# Substitutions in an antibody Fv against a DUF5659 protein

The target was a DUF5659 domain-containing protein from a Thorarchaeota archaeon: MESYKTSDIVLAAYLRLSGCQIIGIEKEGRQGTFVFASVDESLIRTFGLGNATVEPVAFHGAIRQLTTSVRLVDA

The starting Fv, numbered sequentially along each chain, was: VH: EVQLVESGGGLVQPGGSLRLSCATSGFTGPVLFMSWVRQPPGKALEWLGFINDVLGDVTTEYSASVKGRFSISRDNSQSILYLQMNTLRAEDSATYYCARGKTPFNPLDYWGQGTSVTVSS VL: DIVMTQSPSSLAVSAGEKVTMSCKSSQSLFNKLHQKNLLAWYQQKPGQSPKLLIYWASTRYSGVPDRFTGSGSGTDFTLTINGVQAEDLAVYYCKQFYYLSTFGGGTKLELK

The predicted pose of the binder on its target:
């Protein structure tokens, strides 16, 4: 199983809405890093090319959930 | 004040079942990564399995020695981790510990004091 | 399963001496994503729960005395105690957490 991690909350929210499973939330200083079990490289490529699409209300909710989660992670 | 307290150990006959509990306190945040570890008297530690719960995404994994017989679950409302042990054998006799890590990429840094299980006729 | 082999199974030393014990894994424990070896060392005194000493092969856990040093990478790891004290008498376990988890068989430290 190949893990993927990112500190980009926009990408993390996109990956979560795309069905990728989060297996860890880590804190590096004051910045959060989200670890996913595995991520299809095509999702990363689609996002990087500006072709990713999301439902706006769900995306806002995912951003808020992930932001709140970083704030609540213990050192 | 982080605390892990195991309970539910005791004497059980071969082929029987037993459920152990691990009460957790002092943990905060969206991640719960917990393992069960056992130690037969006078023998080495043996990892049994983990539960990893991140924002409601739950994964469990087990060692080959107990997979299919043991299962790990939790009750979020009561901060309790469970180990369900079925089809018990004499070699399952051990002290059972619950232990916590921050993520699957971190060590088990908090341990309970253990609960004793004896499987005997 | 990743097999963890510890040696020696036991050793006896005088207080103040340097102790070295070995832990070898059947495959590399280096995690490329985190750039860490996913190996920990635990101390267990008689009648007590295990206590974390070292993680990521060489990182000392909070409150662990400087005399405890972890080293190694990949498949070969070492725990060193520089100047053994009476309270260090215990069994020491290594544990991989690269894939699932596996403990080594332990090294028992006795004071001569």
């Amino acid at each position: 199983m190949e893990s993927y991690k990112t500190s980009d909350i926009v990408l993390a929210a996109y990956l979560r809405l795309s069905g990728c499973q989060i297996i860890g939330i880590e804190k590096e200083g004051r910045q959060g890093t989200f670890v996913f079990a595995s991520v299809d490289e095509s999702l990363i490529r689609t996002f990087g090319l500006g072709n990713a699409t999301v439902e706006p209300v769900a995306f806002h909710g995912a951003i808020r959930q992930l932001t709140t989660s970083v704030r609540l992670v213990d050192a | 004040e982080v605390q892990l307290v195991e309970s539910g150990g005791g004497l059980v006959q071969p082929g029987g079942s037993l459920r152990l509990s691990c009460a957790t306190s002092g943990f905060t945040g969206p991640v719960l990564f917990m393992s069960w570890v056992r130690q037969p008297p006078g023998k080495a530690l043996e990892w049994l399995g983990f539960i990893n719960d991140v924002l409601g995404d739950v994964t469990t994994e087990y060692s080959a020695s107990v997979k299919g017989r043991f299962s790990i679950s939790r009750d979020n409302s009561q901060s309790i981790l469970y180990l369900q042990m079925n089809t018990l054998r004499a070699e399952d006799s051990a002290t059972y510990y619950c232990a916590r890590g921050k993520t699957p990429f971190n060590p088990l840094d908090y341990w309970g004091q253990g609960t004793s299980v004896t499987v005997s006729s | 399963d990743i097999v963890m082999t510890q040696s020696p199974s036991s050793l006896a030393v005088s207080a103040g001496e340097k102790v070295t014990m070995s832990c070898k894994s059947s495959q590399s424990l280096f995690n490329k994503l985190h750039q860490k070896n996913l190996l920990a060392w635990y101390q267990q005194k008689p009648g007590q729960s295990p206590k974390l000493l070292i993680y990521w092969a060489s990182t000392r856990y909070s409150g662990v005395p400087d005399r405890f040093t972890g080293s190694g990478s990949g498949t070969d790891f070492t725990l060193t105690i520089n100047g053994v004290q009476a309270e260090d008498l215990a069994v020491y376990y290594c544990k991989q957490f690269y894939y699932l988890s596996t403990f080594g068989g332990g090294t028992k430290l006795e004071l001569k």

Every structure and binding effect you will meet here was computed rather than measured.

## VH N52->Q and V54->I

In CDR-H2, N52 hydrogen-bonded to the backbone of target I23, and V54 nestled against target I22, I23 and I25. In silico, affinity declined sharply with N52->Q and V54->I. No reliable binding arrangement emerged, perhaps because the longer amide or bulkier branch spoiled a close fit. The starting design stayed.

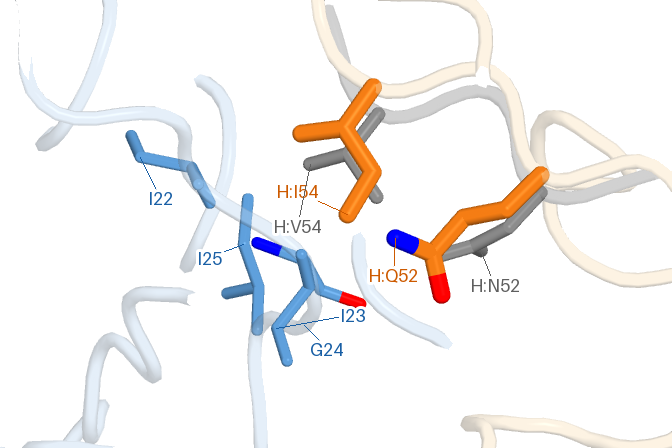
VH N52->Q and V54->I are overlaid on the earlier pose, with old side chains gray, new ones orange, and target I22, I23, G24 and I25 blue. Throughout, dashed lines are the polar contacts of just the one model drawn; the text follows the consensus of the predictions, so the two can differ.

## VL N31->D

Over in CDR-L1, N31 had no lasting contact with the target. N31->D was predicted to strengthen binding and was kept. The aspartate found no steady partner either, but VH D57 gained a hydrogen bond to the backbone of target I22, and VL H34 settled against target E26. The benefit may have been indirect.

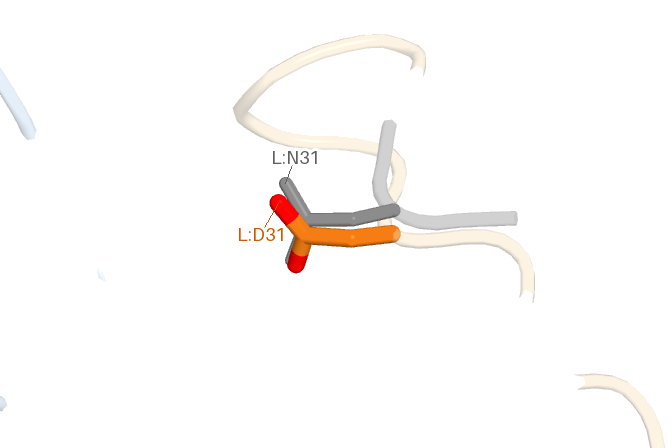
VL N31->D is shown with no target residue close enough to draw.

## VH L55->S and K102->V

L55, in CDR-H2, lay against target R16, I25, Q65 and S69, its backbone hydrogen-bonding to R16. K102, in CDR-H3, bonded to the backbone of target A75. Scoring L55->S with K102->V suggested far poorer binding. The Fv could not be placed reliably; lost hydrophobic bulk or a lost hydrogen bond could have been responsible.

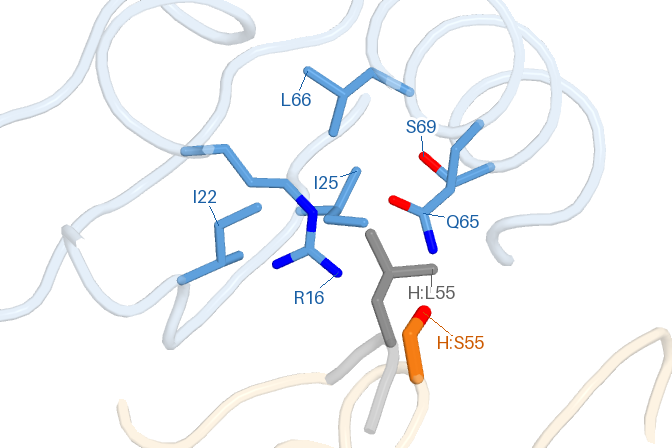
VH L55->S is overlaid on the earlier pose near target R16, I25, Q65 and S69.

## VH R100->N

R100, in CDR-H3, formed a salt bridge with target D74. In silico, the R100->N variant's affinity was on par with the best design so far. Asparagine made no steady contact, so the bridge apparently contributed little, as often happens when water competes for the charges. Arginine stayed.

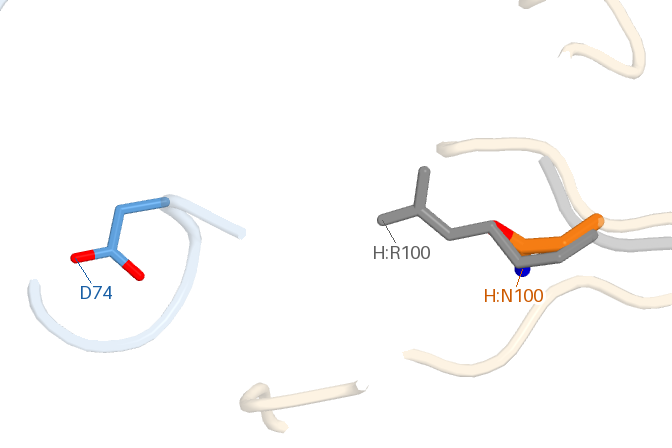
VH R100->N is shown with target D74.

## VH G29->T and VL L33->T

G29, in CDR-H1, grazed target L72, while L33, in CDR-L1, rested on target S3, Y4 and K5. Together, the threonines strengthened predicted binding and were carried forward.

VH T29 only brushed target L72 and V73. VL T33 hydrogen-bonded to the side chain and backbone of target S3 while still touching K5, and VL H34 reached target V35. A small hydroxyl plausibly suited this polar stretch of strand, though neither substitution was tested alone.

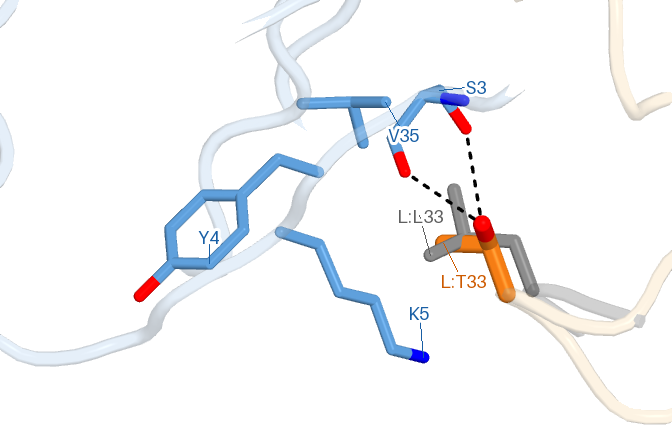
VL L33->T is shown with target S3, Y4, K5 and V35.

## VH T28->D, VH D57->K and VL T33->Y

T28, in CDR-H1, skimmed target L72. D57, in CDR-H2, formed a salt bridge with target R16 and contacted Q21 and I22, while VL T33 held target S3 and K5. Scoring the three substitutions suggested much poorer binding, and no convincing complex formed. Lysine facing arginine may have been repulsive, but its share could not be separated.

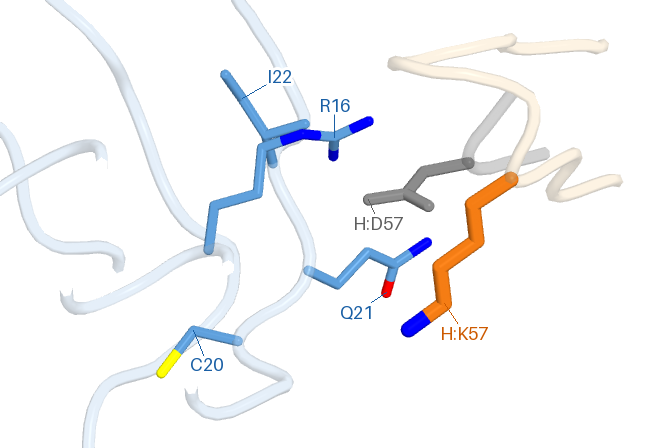
VH D57->K is overlaid on the earlier pose near target R16, Q21 and I22.

## VL H34->Y

H34, in CDR-L1, hydrogen-bonded to target E26 and leaned on E26 and V35. In silico, the H34->Y variant's affinity declined relative to the best design so far. Yet tyrosine kept those interactions, and VH T103 added a hydrogen bond to target E26. The contacts did not explain the loss.

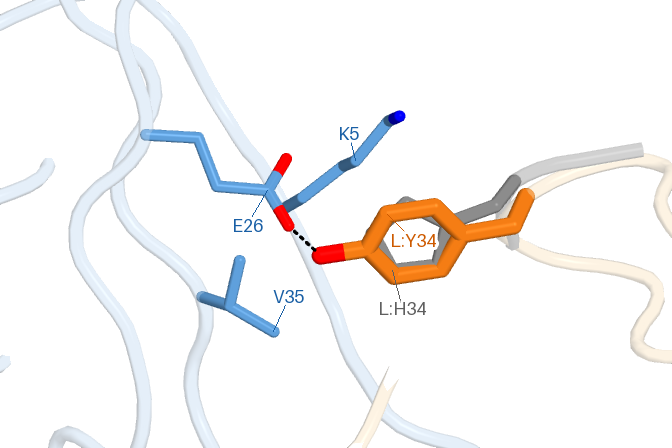
VL H34->Y is shown with target K5, E26 and V35.

## VL T33->Y

This design changed only the threonine that held target S3 and K5. T33->Y greatly weakened predicted binding, leaving no trustworthy pose. The large ring probably could not reproduce threonine's short-range hydrogen bonds, and it might have sufficed to sink the earlier triple substitution.

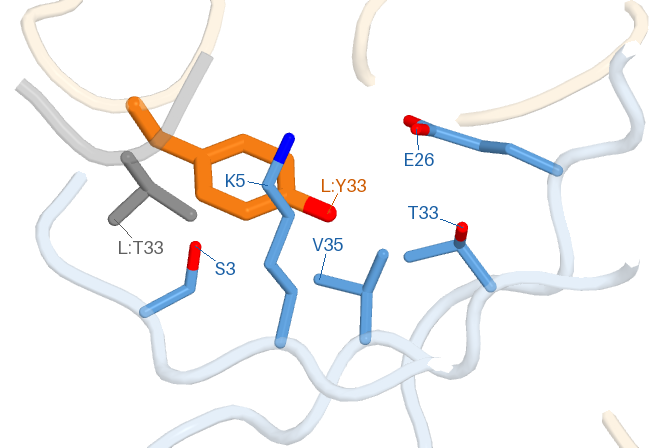
VL T33->Y is shown with target S3, K5, E26 and V35.

## VH N52->D

Recall that N52 bonded to the backbone of target I23. Scoring N52->D suggested far poorer binding, with no dependable placement. Aspartate matches asparagine in size but is charged and lacks its donor group, so the target backbone may have needed a hydrogen-bond donor.

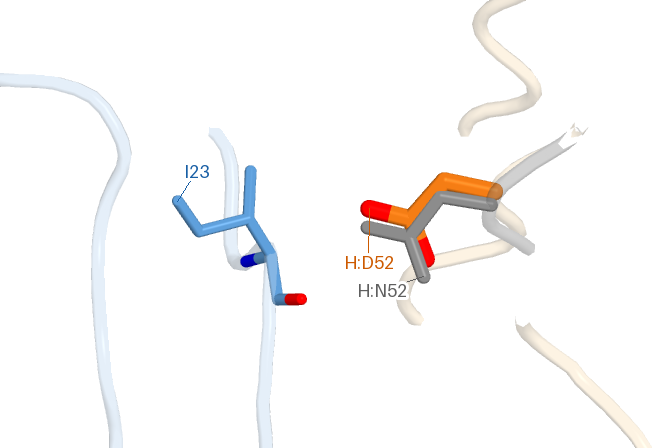
VH N52->D is overlaid on the earlier pose beside target I23.

## VH L55->Y and D57->S

Both residues engaged target R16, with L55 also touching target I25 and Q65, and D57 touching target Q21 and I22. In silico, affinity fell far below the best design so far. The pose was unresolved. Tyrosine may have crowded the site, and serine could not have supplied the salt bridge.

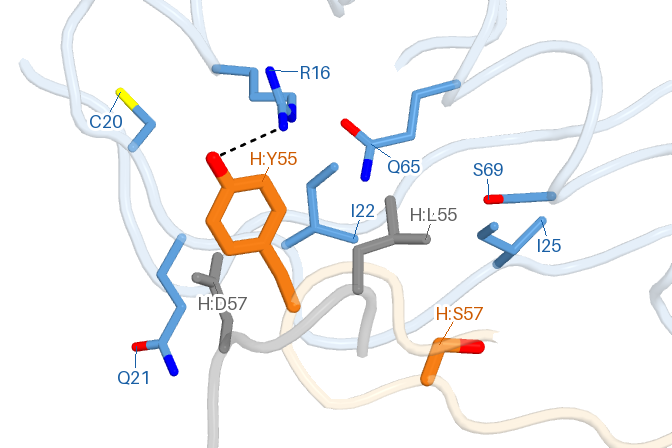
VH L55->Y and D57->S are shown with target R16, Q21, I22, I25 and Q65.

## VH V58->A

V58, in CDR-H2, made only glancing contact with target Q21. V58->A was predicted to weaken binding severely. Alanine had no steady contact, and although VH L55 gained target I22, VH P30, V31 and D57 lost their packing against target S69, I25 and Q21, respectively. Valine may have supported the shape of the binding loops.

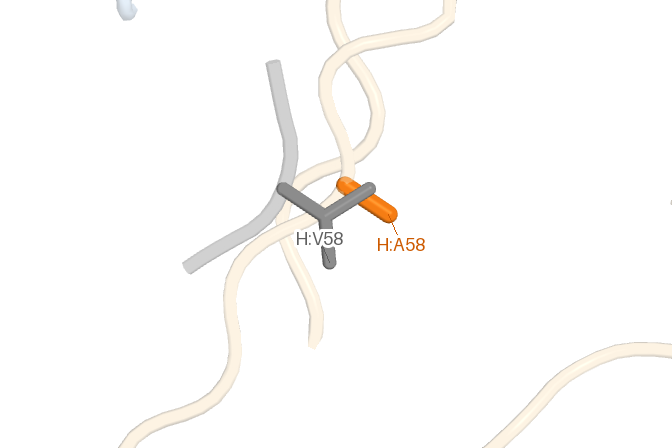
VH V58->A is shown with no target residue close enough to draw.

## VH K102->Y and P104->L

In CDR-H3, K102 bonded to the backbone of target A75, and P104 grazed target I23. Scoring K102->Y with P104->L suggested much poorer binding.

Leucine still only grazed I23, but tyrosine spread over target E26, V73, D74 and A75 and hydrogen-bonded to the backbones of K27 and D74. Those richer contacts did not account for the result; removing proline may have loosened the loop.

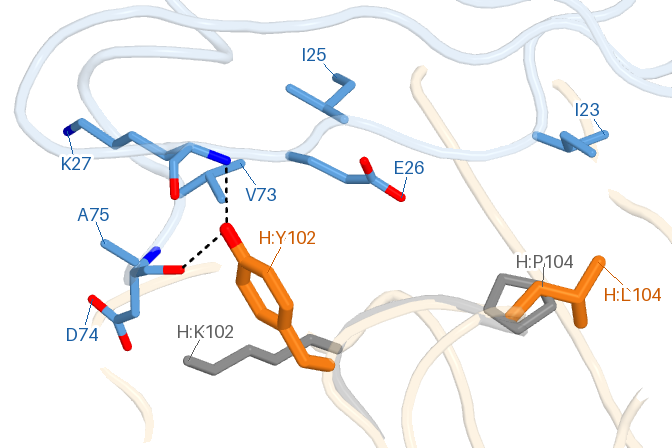
VH K102->Y and P104->L are shown with target I23, E26, K27 and V73 through A75.

## VH D57->P, K102->G and P104->T

Here the old residues supplied the salt bridge to target R16, the bond to A75 and a light touch on I23, respectively. In silico, the variant's affinity declined steeply, and no credible pose remained. Each substitution added or removed a proline or glycine, so altered loop shapes may have compounded the lost side chains.

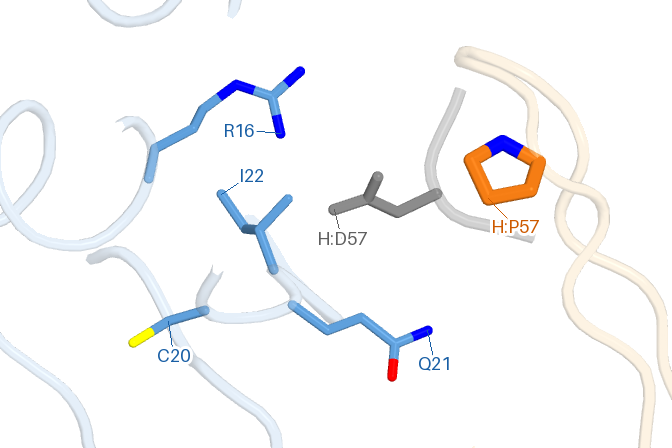
VH D57->P is overlaid on the earlier pose near target R16, Q21 and I22.

## VH F105->K

F105, in CDR-H3, covered target I23 and V35. F105->K greatly weakened modelled binding. Lysine found no steady partner, VL H34 lost its packing against target E26, and VL D31 came near the like-charged target E2. A charged chain was probably a poor cover for these hydrophobic strand residues.

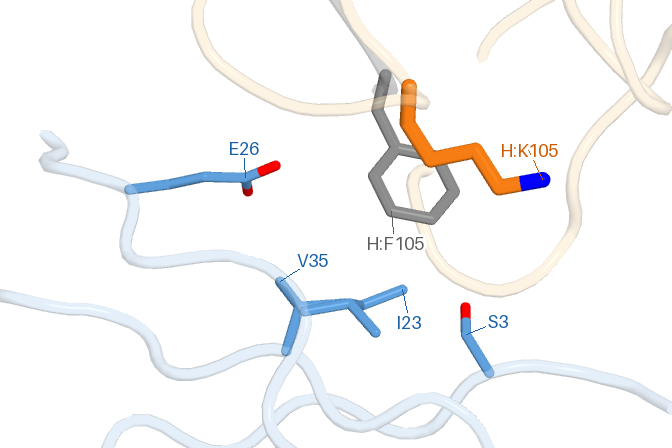
VH F105->K is shown with target S3, I23, E26 and V35.

## VH V54->L, K102->G and F105->Y

V54 and F105 met the target's hydrophobic I22, I23, I25 and V35 between them, while K102 held target A75. Scoring this combination suggested far poorer binding, without a reliable complex. The patch may have resisted larger side chains, or glycine may have made CDR-H3 too flexible.

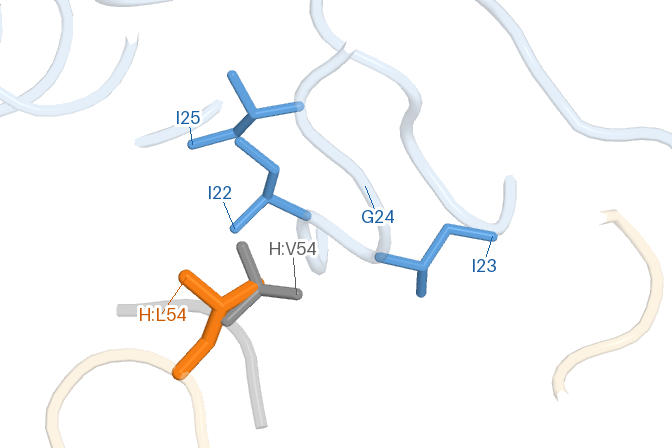
VH V54->L is overlaid on the earlier pose near target I22 through I25.

## VH P30->I, VH D57->E and VL K32->R

P30, in CDR-H1, sat against the target's helical S69 and L72. D57 paired with target R16, and K32, in CDR-L1, scarcely reached target E2. In silico, affinity improved over the best design so far, and all three substitutions were kept.

VH I30 retained proline's partners, and VH T28 settled onto target L72. VH E57 preserved the salt bridge, although the hydrogen bond to target I22 disappeared, as did VH L55's to R16. VL R32 formed a new salt bridge with target E2, a plausible source of the gain that was never isolated.

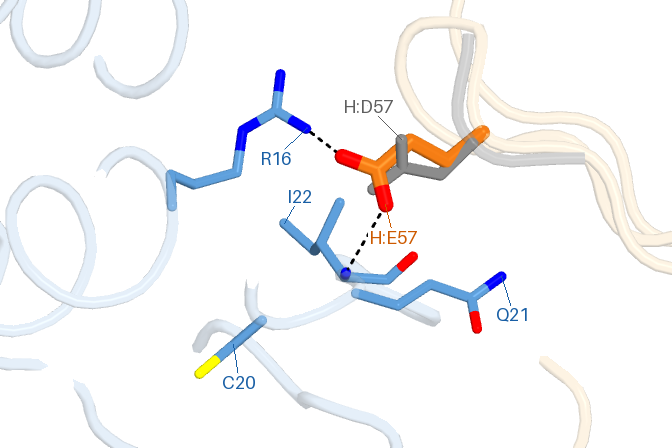
VH D57->E is shown with target R16, C20, Q21 and I22.

## VH V58->N

V58 still just brushed target Q21. V58->N weakened predicted binding and was dropped. Asparagine made no lasting contact, and VH E57 lost its packing against Q21. As with alanine, this hinted that valine helped position its neighbours.

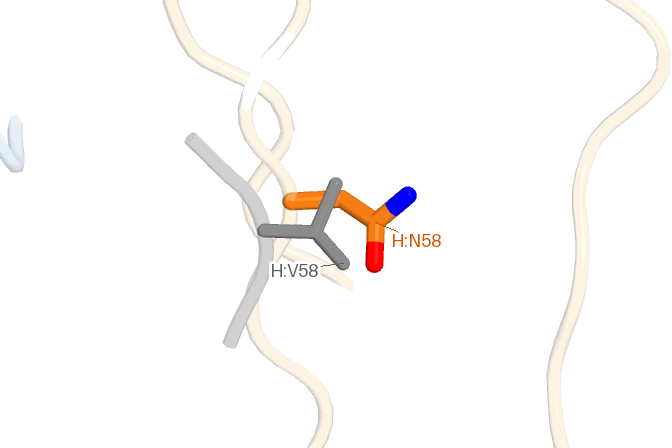
VH V58->N is shown with no target residue close enough to draw.

## What the predictions favored

The best design overall carried VH G29->T, P30->I and D57->E, with VL N31->D, K32->R and L33->T. It had a confidently modelled interface and was predicted to bind far better than the start.

Its sequence was: VH: EVQLVESGGGLVQPGGSLRLSCATSGFTTIVLFMSWVRQPPGKALEWLGFINDVLGEVTTEYSASVKGRFSISRDNSQSILYLQMNTLRAEDSATYYCARGKTPFNPLDYWGQGTSVTVSS VL: DIVMTQSPSSLAVSAGEKVTMSCKSSQSLFDRTHQKNLLAWYQQKPGQSPKLLIYWASTRYSGVPDRFTGSGSGTDFTLTINGVQAEDLAVYYCKQFYYLSTFGGGTKLELK

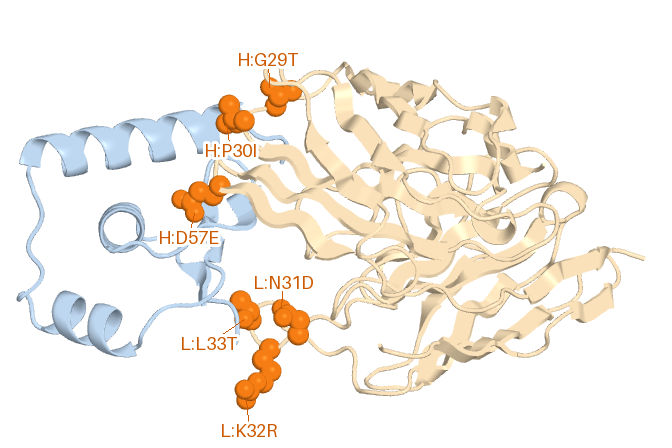
The final complex shows the target in pale blue, the Fv in pale orange and substituted side chains as orange spheres.

So what did this target want? The predictions favored hydrophobic side chains at VH V54, L55 and F105 over target I22, I23, I25 and V35, with VH I30 against the helix. Around them, they favored a neutral amide at VH 52, an acid at VH 57 facing target R16, a small hydroxyl at VL 33 beside target S3, and histidine at VL 34 by target E26. Aspartate was favored at VL 31 and, less certainly, arginine at VL 32.

They argued against charge at VH 52 or 105, tyrosine at VL 33 or 34, and replacing VH V58. Every design that changed VH K102 also fared badly, though always alongside other substitutions. Contacts alone were an unreliable guide: VH R100's salt bridge appeared dispensable, while a valine that hardly met the target appeared well worth keeping.